Designing a minibinder against a SnoaL-like domain

The site on this SnoaL-like domain-containing protein from Pleosporineae posed a mixed chemical problem. Aromatic and aliphatic side chains from its helices and strands offered nonpolar surface to bury, but among them lay charged and hydrogen-bonding groups that would need partners once water was displaced. All structures and outcomes described here were computed, and none was measured in an experiment.

Target sequence: MSTLAAQKATTQAVIDAYNAWDIEKILAVRAPDCTTRVLPASMGRPNMSNSEYRERMNQLTIHEEVHDADAHKCMMHLSSTSETDIGPYTNEYALILHLTDDGKQVIKFLEFVDSAYSTKFFAALAEAGLGK

Starting binder, 89 residues: SKAKELKEGLDEVAEAVKDQGSAFKEAVKILIDLIRSYMENNNGKISPDYADRMKKYIRIVALGFGFVNIERLLLLQKLMDLLEKAAKN

Predicted complex (target, then binder):
Amino acid sequence: MSTLAAQKATTQAVIDAYNAWDIEKILAVRAPDCTTRVLPASMGRPNMSNSEYRERMNQLTIHEEVHDADAHKCMMHLSSTSETDIGPYTNEYALILHLTDDGKQVIKFLEFVDSAYSTKFFAALAEAGLGK
Amino acid sequence: SKAKELKEGLDEVAEAVKDQGSAFKEAVKILIDLIRSYMENNNGKISPDYADRMKKYIRIVALGFGFVNIERLLLLQKLMDLLEKAAKN
């Protein structure tokens, strides 16, 4: 398997593990010394929708990948969506990975996410309450 | 009792997150307070339906504040486990 093919398989395995909420698989894609950094959300704008739906699983979707296999790095543009009791939750991400030389494990994650949007969502959840 | 175990577990999670970044900590605190309020209104019990609803919001906490952070995922898994145990007969 080429290094590029290994990197693409690894990016898919990362996203599949998180979508499954499978802690064993999430840990398995990481090298022993893997580091993680979450960066401040800079976008700041909430995504508001009036849709009402049946409950659905949270789902990370890969929109775009850019690979530099020689440098053992890649970047993904991701989004997530989830139907909730107080409307849809939708967020966007940029995920940068540094990988091992064979491309099969992640040694560093960097994640950009709109945490300001998420803070507002949970404040609204607290105000609405889920008592019954 | 199941109610006592859940209350103690919620207190342990609340203590464990106090050194995390403030946005993550506050989101977890919101979920814990919602669970406590539900218990107060339901004789200390958690229904399976409520546990399933709350697990969704626990996953949204992960997605919303950096899902790559393993320490936080393990804390959120502990909260999920507490709810699942409390919801069983």

The binder met the target mainly through helix 3, the following loop and helix 4, with further packing from helix 2. Each mutant carried two replacements in the binder and was compared with the baseline, the best design up to that point.

The first mutant, Y57V with G66V, was strongly disfavored by the calculation and had no reliable binding pose. Binder Y57 had packed against target T84, D85, F121, L125 and L130, and hydrogen-bonded to the side chain and backbone of D85. Valine offered neither that reach nor a hydroxyl. Binder G66 had only grazed the target, although a branched residue there may have strained the loop.

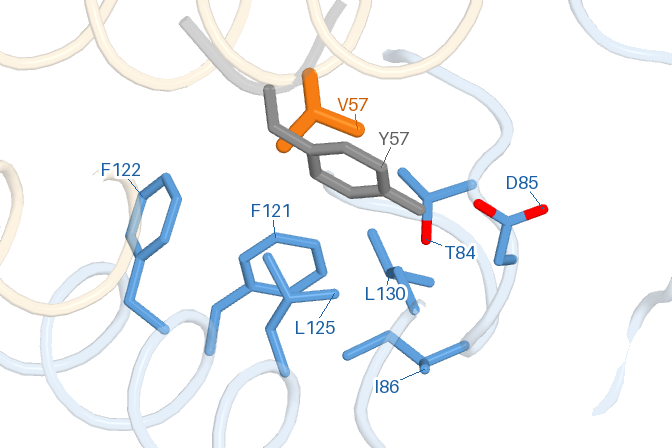
Y57V overlaid on the baseline pose near target D85, F121 and L125, with the old side chain gray, the new one orange and target residues blue. Each close-up shows one of several predicted models, with close polar atoms joined by dashes; a bond that most other predictions lack is treated as absent in the text.

F67M with V68S was predicted to weaken binding. Binder F67 had filled a pocket formed by target Y18, L60, L78, Y93, L95 and E111. Methionine touched target F109 but lost L60, L78 and L95, suggesting that a flexible chain filled the space less well than a ring. Binder S68 added a side-chain hydrogen bond to target E111, while the backbone bonds to target R30 and T36 disappeared.

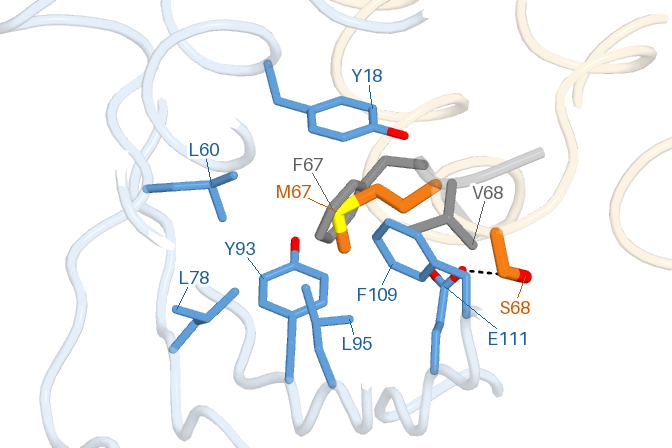
F67M and V68S with target Y18, L60, L78, L95 and E111.

With F65D and V68I, predicted affinity decreased sharply and the binder could not be placed with confidence. Binder F65 had lain against target S115, S118, T119 and F122, so aspartate probably put a charge where a ring had been sheltered from water. The extra bulk at binder position 68 may also have contributed.

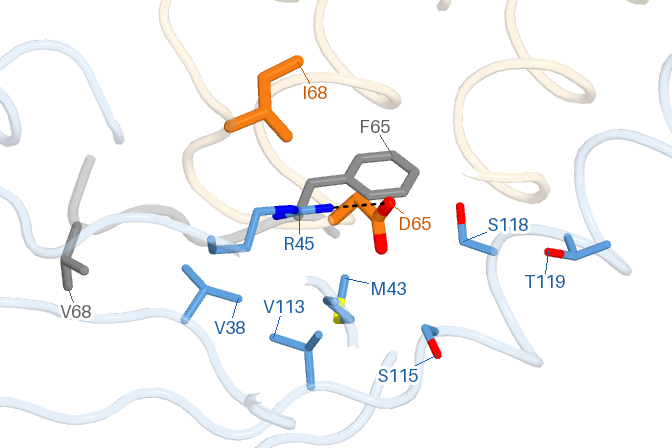
F65D and V68I near target V113, S115, S118 and T119.

V61Y with L73V was predicted to weaken binding greatly, leaving no dependable pose. Binder V61 had touched target F122, where tyrosine may have been too large. Binder L73 had packed on target Y18, W21 and I26, which the shorter valine might not reach.

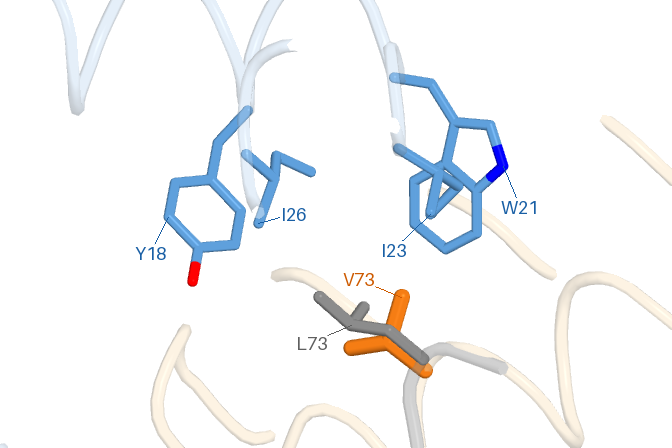
L73V overlaid on the baseline pose beside target Y18, W21, I23 and I26.

The calculation strongly disfavored Y50K with F67P and found no convincing complex. Proline removed both the pocket-filling ring of binder F67 and the backbone NH available for bonding to target E111. Lysine also brought a charge to where binder Y50 had rested on target L130.

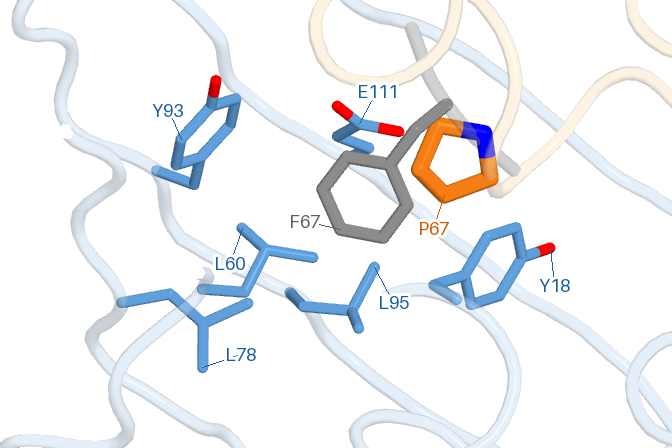
F67P overlaid on the baseline pose among target Y18, L60, L78, Y93, L95 and E111.

Y57R with A62M caused a large decrease in predicted affinity, with no trustworthy pose. Arginine could in principle pair with target D85, but was probably a poor substitute for a ring against target F121 and L125. Methionine may also have crowded target W21, which binder A62 had touched.

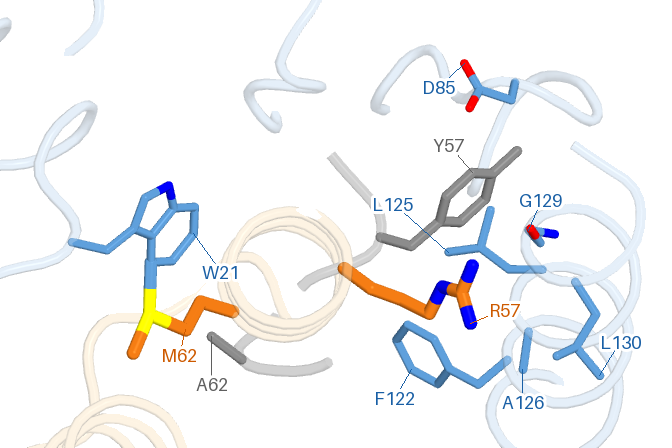
Y57R and A62M near target W21, D85, L125 and L130.

R59Q with A62V was predicted to strengthen binding. Both binder positions kept their packing on target W21, and Q59 also reached target M57. A neutral side chain and a slightly larger nonpolar one plausibly suited the tryptophan surface, although a few contacts elsewhere were lost and neither replacement was tested alone. This mutant became the baseline.

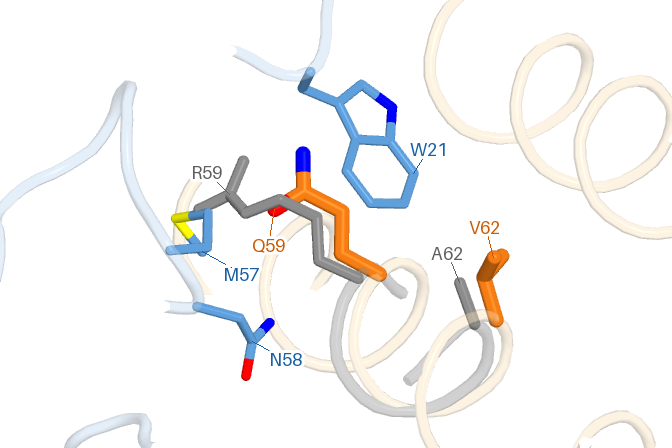
R59Q and A62V beside target W21, M57 and N58.

Predicted affinity increased with L63F and V68N. Binder L63 had packed on target N58 and L60, and phenylalanine extended this to Y18, W21 and M57. Binder N68 kept the backbone bonds to target R30 and E111 and added a hydrogen bond to the backbone of target F109. Broader aromatic packing and a satisfied amide could both have helped, though the pose also shifted. Both replacements were carried forward.

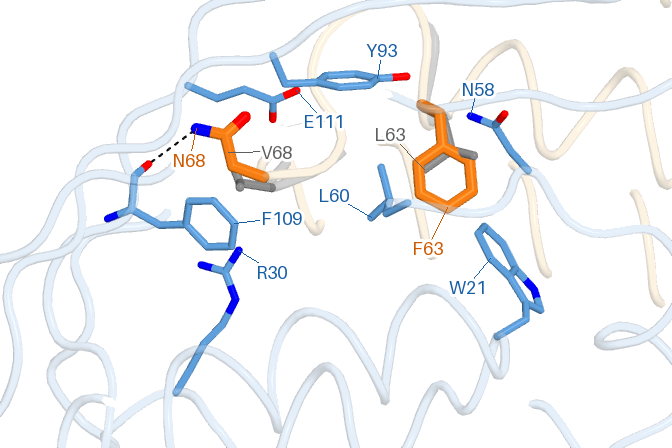
V68N and L63F with target W21, R30, L60, F109 and E111.

F63W with L75M was strongly disfavored by the calculation. Tryptophan retained target W21, N58 and L60 and reached Q59 and S80, but lost Y18 and M57, so the larger ring apparently sat differently. Binder L75 had scarcely met target M43, and methionine made no consistent contact.

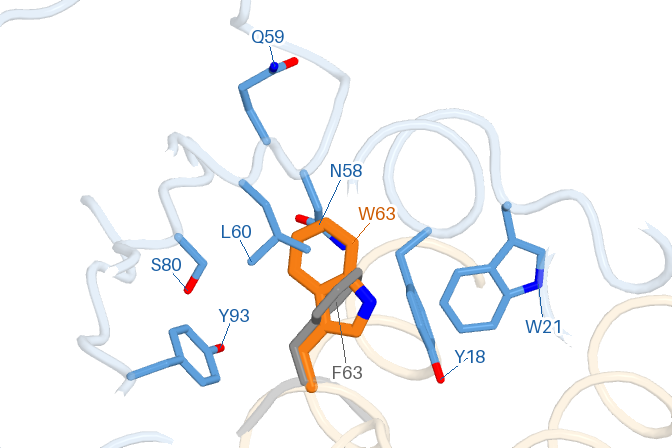
F63W among target Y18, W21, N58, Q59, L60 and S80.

Y57M with G66V was predicted to weaken binding severely, and no reliable pose emerged. Methionine was long and nonpolar but could not reproduce the tyrosine's hydrogen bonding to target D85. Because G66V was again present, the loss could not be assigned to binder position 57 alone.

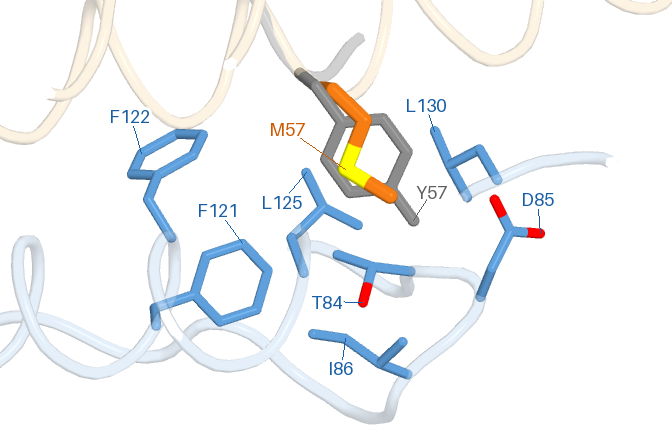
Y57M overlaid on the baseline pose near target D85, F121, L125 and L130.

For I60K with I70S, predicted affinity fell steeply and the placement became uncertain. Binder I60 had packed among target Y89, F121 and F122, a setting likely to penalize a buried charge. Serine probably also gave up the packing of binder I70 against target L27 and R30.

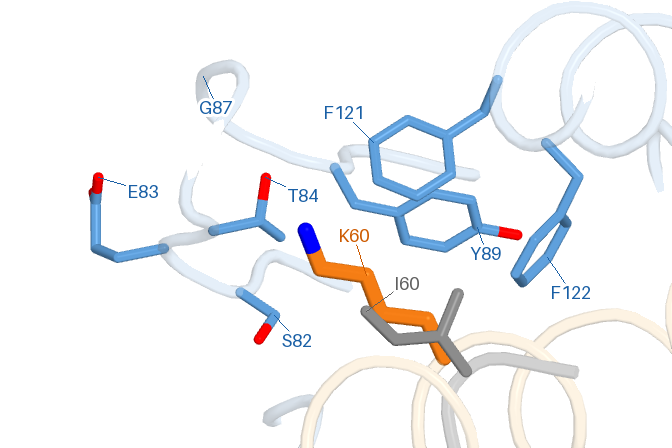
I60K overlaid on the baseline pose beside target Y89, F121 and F122.

K55M with V61A was favored by the calculation. Binder position 55 still packed on target Y53, now without a charge, and position 61 still touched target F122. Binder F65 regained target T119, and binder F67 regained target L78. The smaller alanine may have let the helix settle, but the unchanged partners at the replaced positions did not explain the gain. This pair joined the baseline.

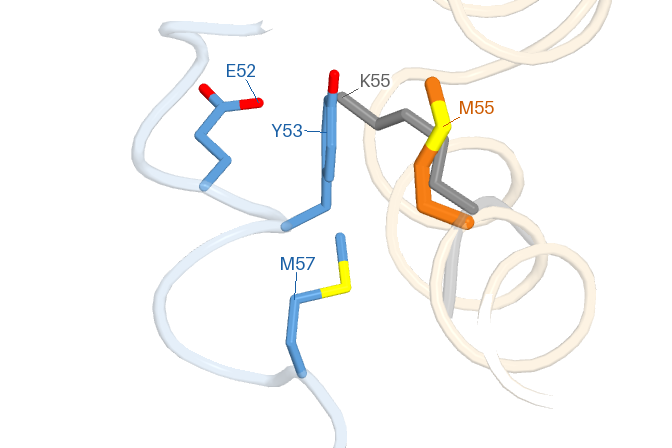
K55M near target E52, Y53 and M57.

M54K with F65W produced a large decrease in predicted affinity and no credible pose. Tryptophan may have been too bulky for the place binder F65 occupied along the target helix from S115 to F122. Binder M54 had only brushed target L130, though lysine could have disturbed the binder's own packing.

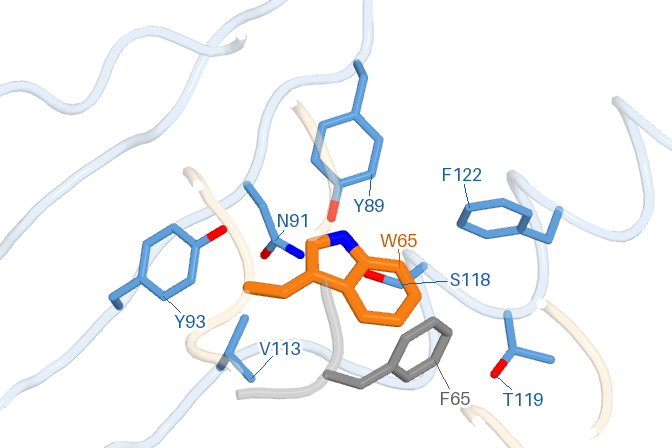
F65W overlaid on the baseline pose near target Y89, S118, T119 and F122.

L31F with Q59N was predicted to weaken binding. Binder F31 added target L125 to its contact with F122. The shorter N59 kept target M57 and hydrogen-bonded to the backbone of target N58, but left target W21, as did binder F63. Reduced coverage of that tryptophan may have outweighed the new contacts.

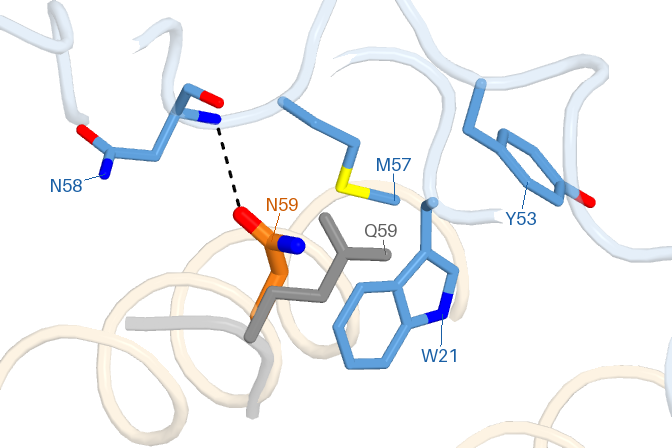
Q59N beside target W21, Y53, M57 and N58.

The calculation disfavored A27L with E84A. Binder position 27 still packed on target F122, and position 84 remained at the fringe near target Y53. However, binder I60, A61 and F63 lost target F121, F122 and W21, respectively. The larger leucine may have nudged helix 3 out of place.

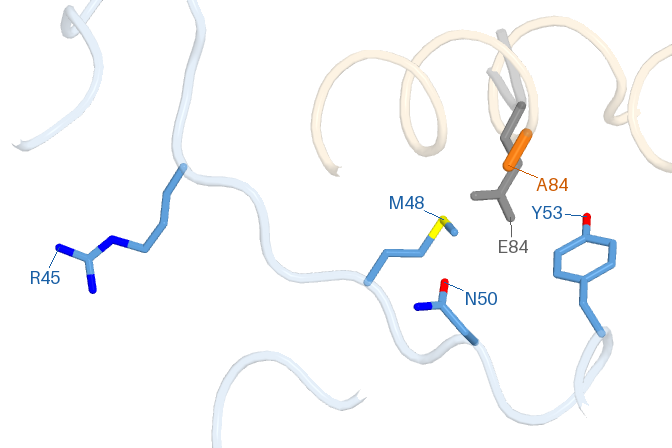
E84A near target R45, M48, N50 and Y53.

Predicted affinity decreased greatly with I60V and F65Y. Binder V60 kept the same aromatic partners, while Y65 hydrogen-bonded to target T119 but lost packing on it and on target S115. Farther away, binder F67 lost target L78, and backbone bonds to target Y93 and R30 disappeared. Accommodating the hydroxyl, or the smaller valine, may have shifted the neighboring loop.

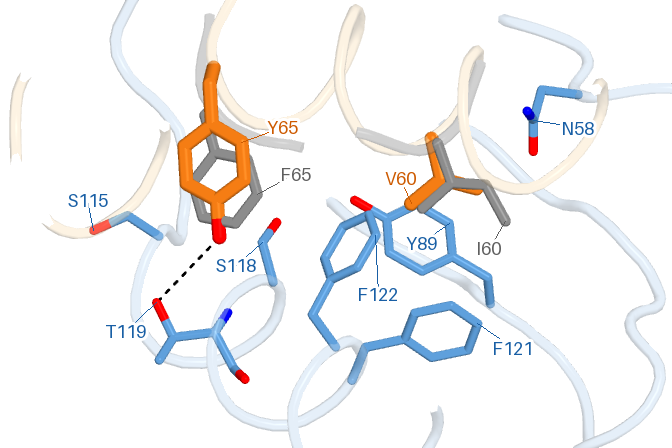
F65Y and I60V with target Y89, S115, T119, F121 and F122.

Y57F with L74V was predicted to weaken binding drastically, without a dependable pose. Phenylalanine kept the ring but lacked the hydroxyl, which suggested that hydrogen bonding to target D85 mattered. Shortening binder L74, which had packed on target L39, remained another possible cause.

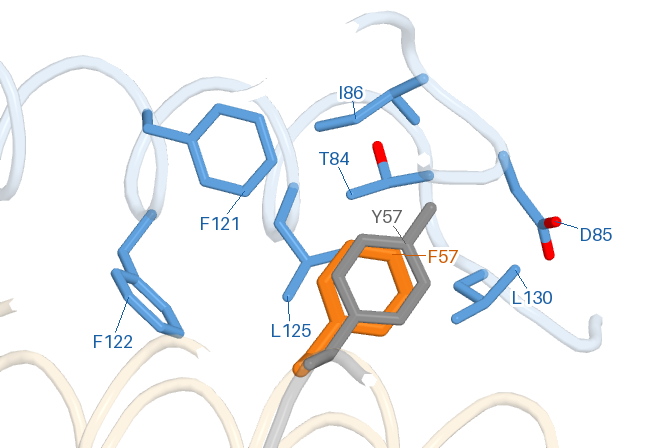
Y57F near target T84, D85, F121 and L125.

L31F with R53H was strongly disfavored by the calculation, which gave no reliable placement. Binder R53 had formed a salt bridge with target D85 and packed on target L130, and the shorter, mostly neutral histidine was unlikely to do both. L31F had earlier been compatible with a pose, making R53H the likelier cause.

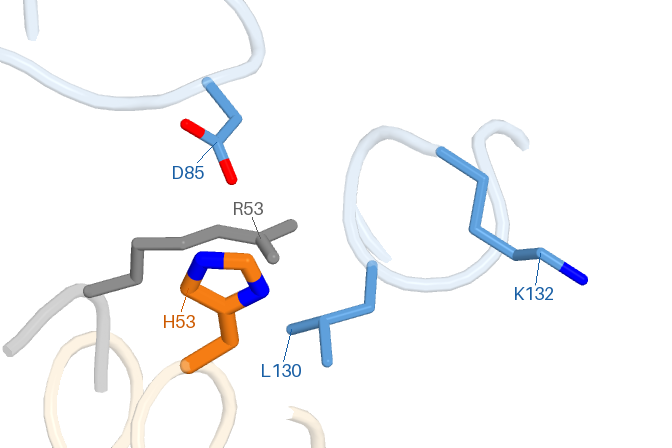
R53H near target D85, L130 and K132.

The best design overall carried K55M, R59Q, V61A, A62V, L63F and V68N. The calculation strongly favored it over the starting binder and modelled its interface with confidence.

Final sequence: SKAKELKEGLDEVAEAVKDQGSAFKEAVKILIDLIRSYMENNNGKISPDYADRMMKYIQIAVFGFGFNNIERLLLLQKLMDLLEKAAKN

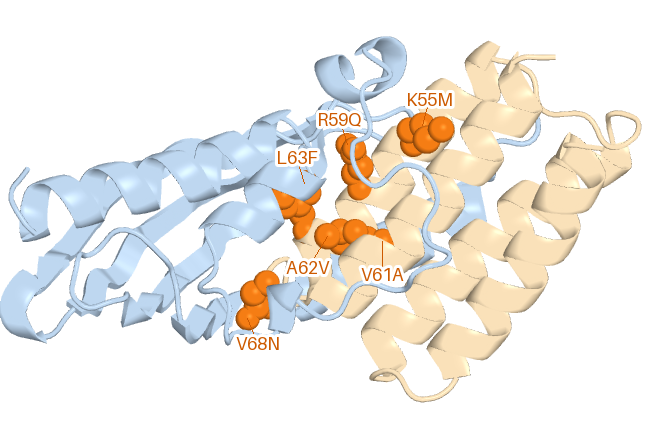
The final complex, with the target pale blue, the binder pale orange and side chains that differ from the start shown as orange spheres.

Because replacements came in pairs, preferences at single positions remained inferences. The predictions favored binder F67 in the pocket around target Y18, L78 and L95, F65 against target S118 and F122, and I60 among target Y89, F121 and F122. Around target W21, they favored binder F63, neutral Q59, compact V62 and the retained L73. The preferred polar contacts came from binder Y57 and R53 at target D85, and from N68 and the loop backbone at target R30, F109 and E111. Small residues at binder positions 27 and 61 suited target F122, and methionine at binder position 55 suited target Y53. The predictions argued against charges at binder positions 60 and 65, rings larger than phenylalanine at 63 and 65, loss of the ring at 67, and removal of either partner of target D85.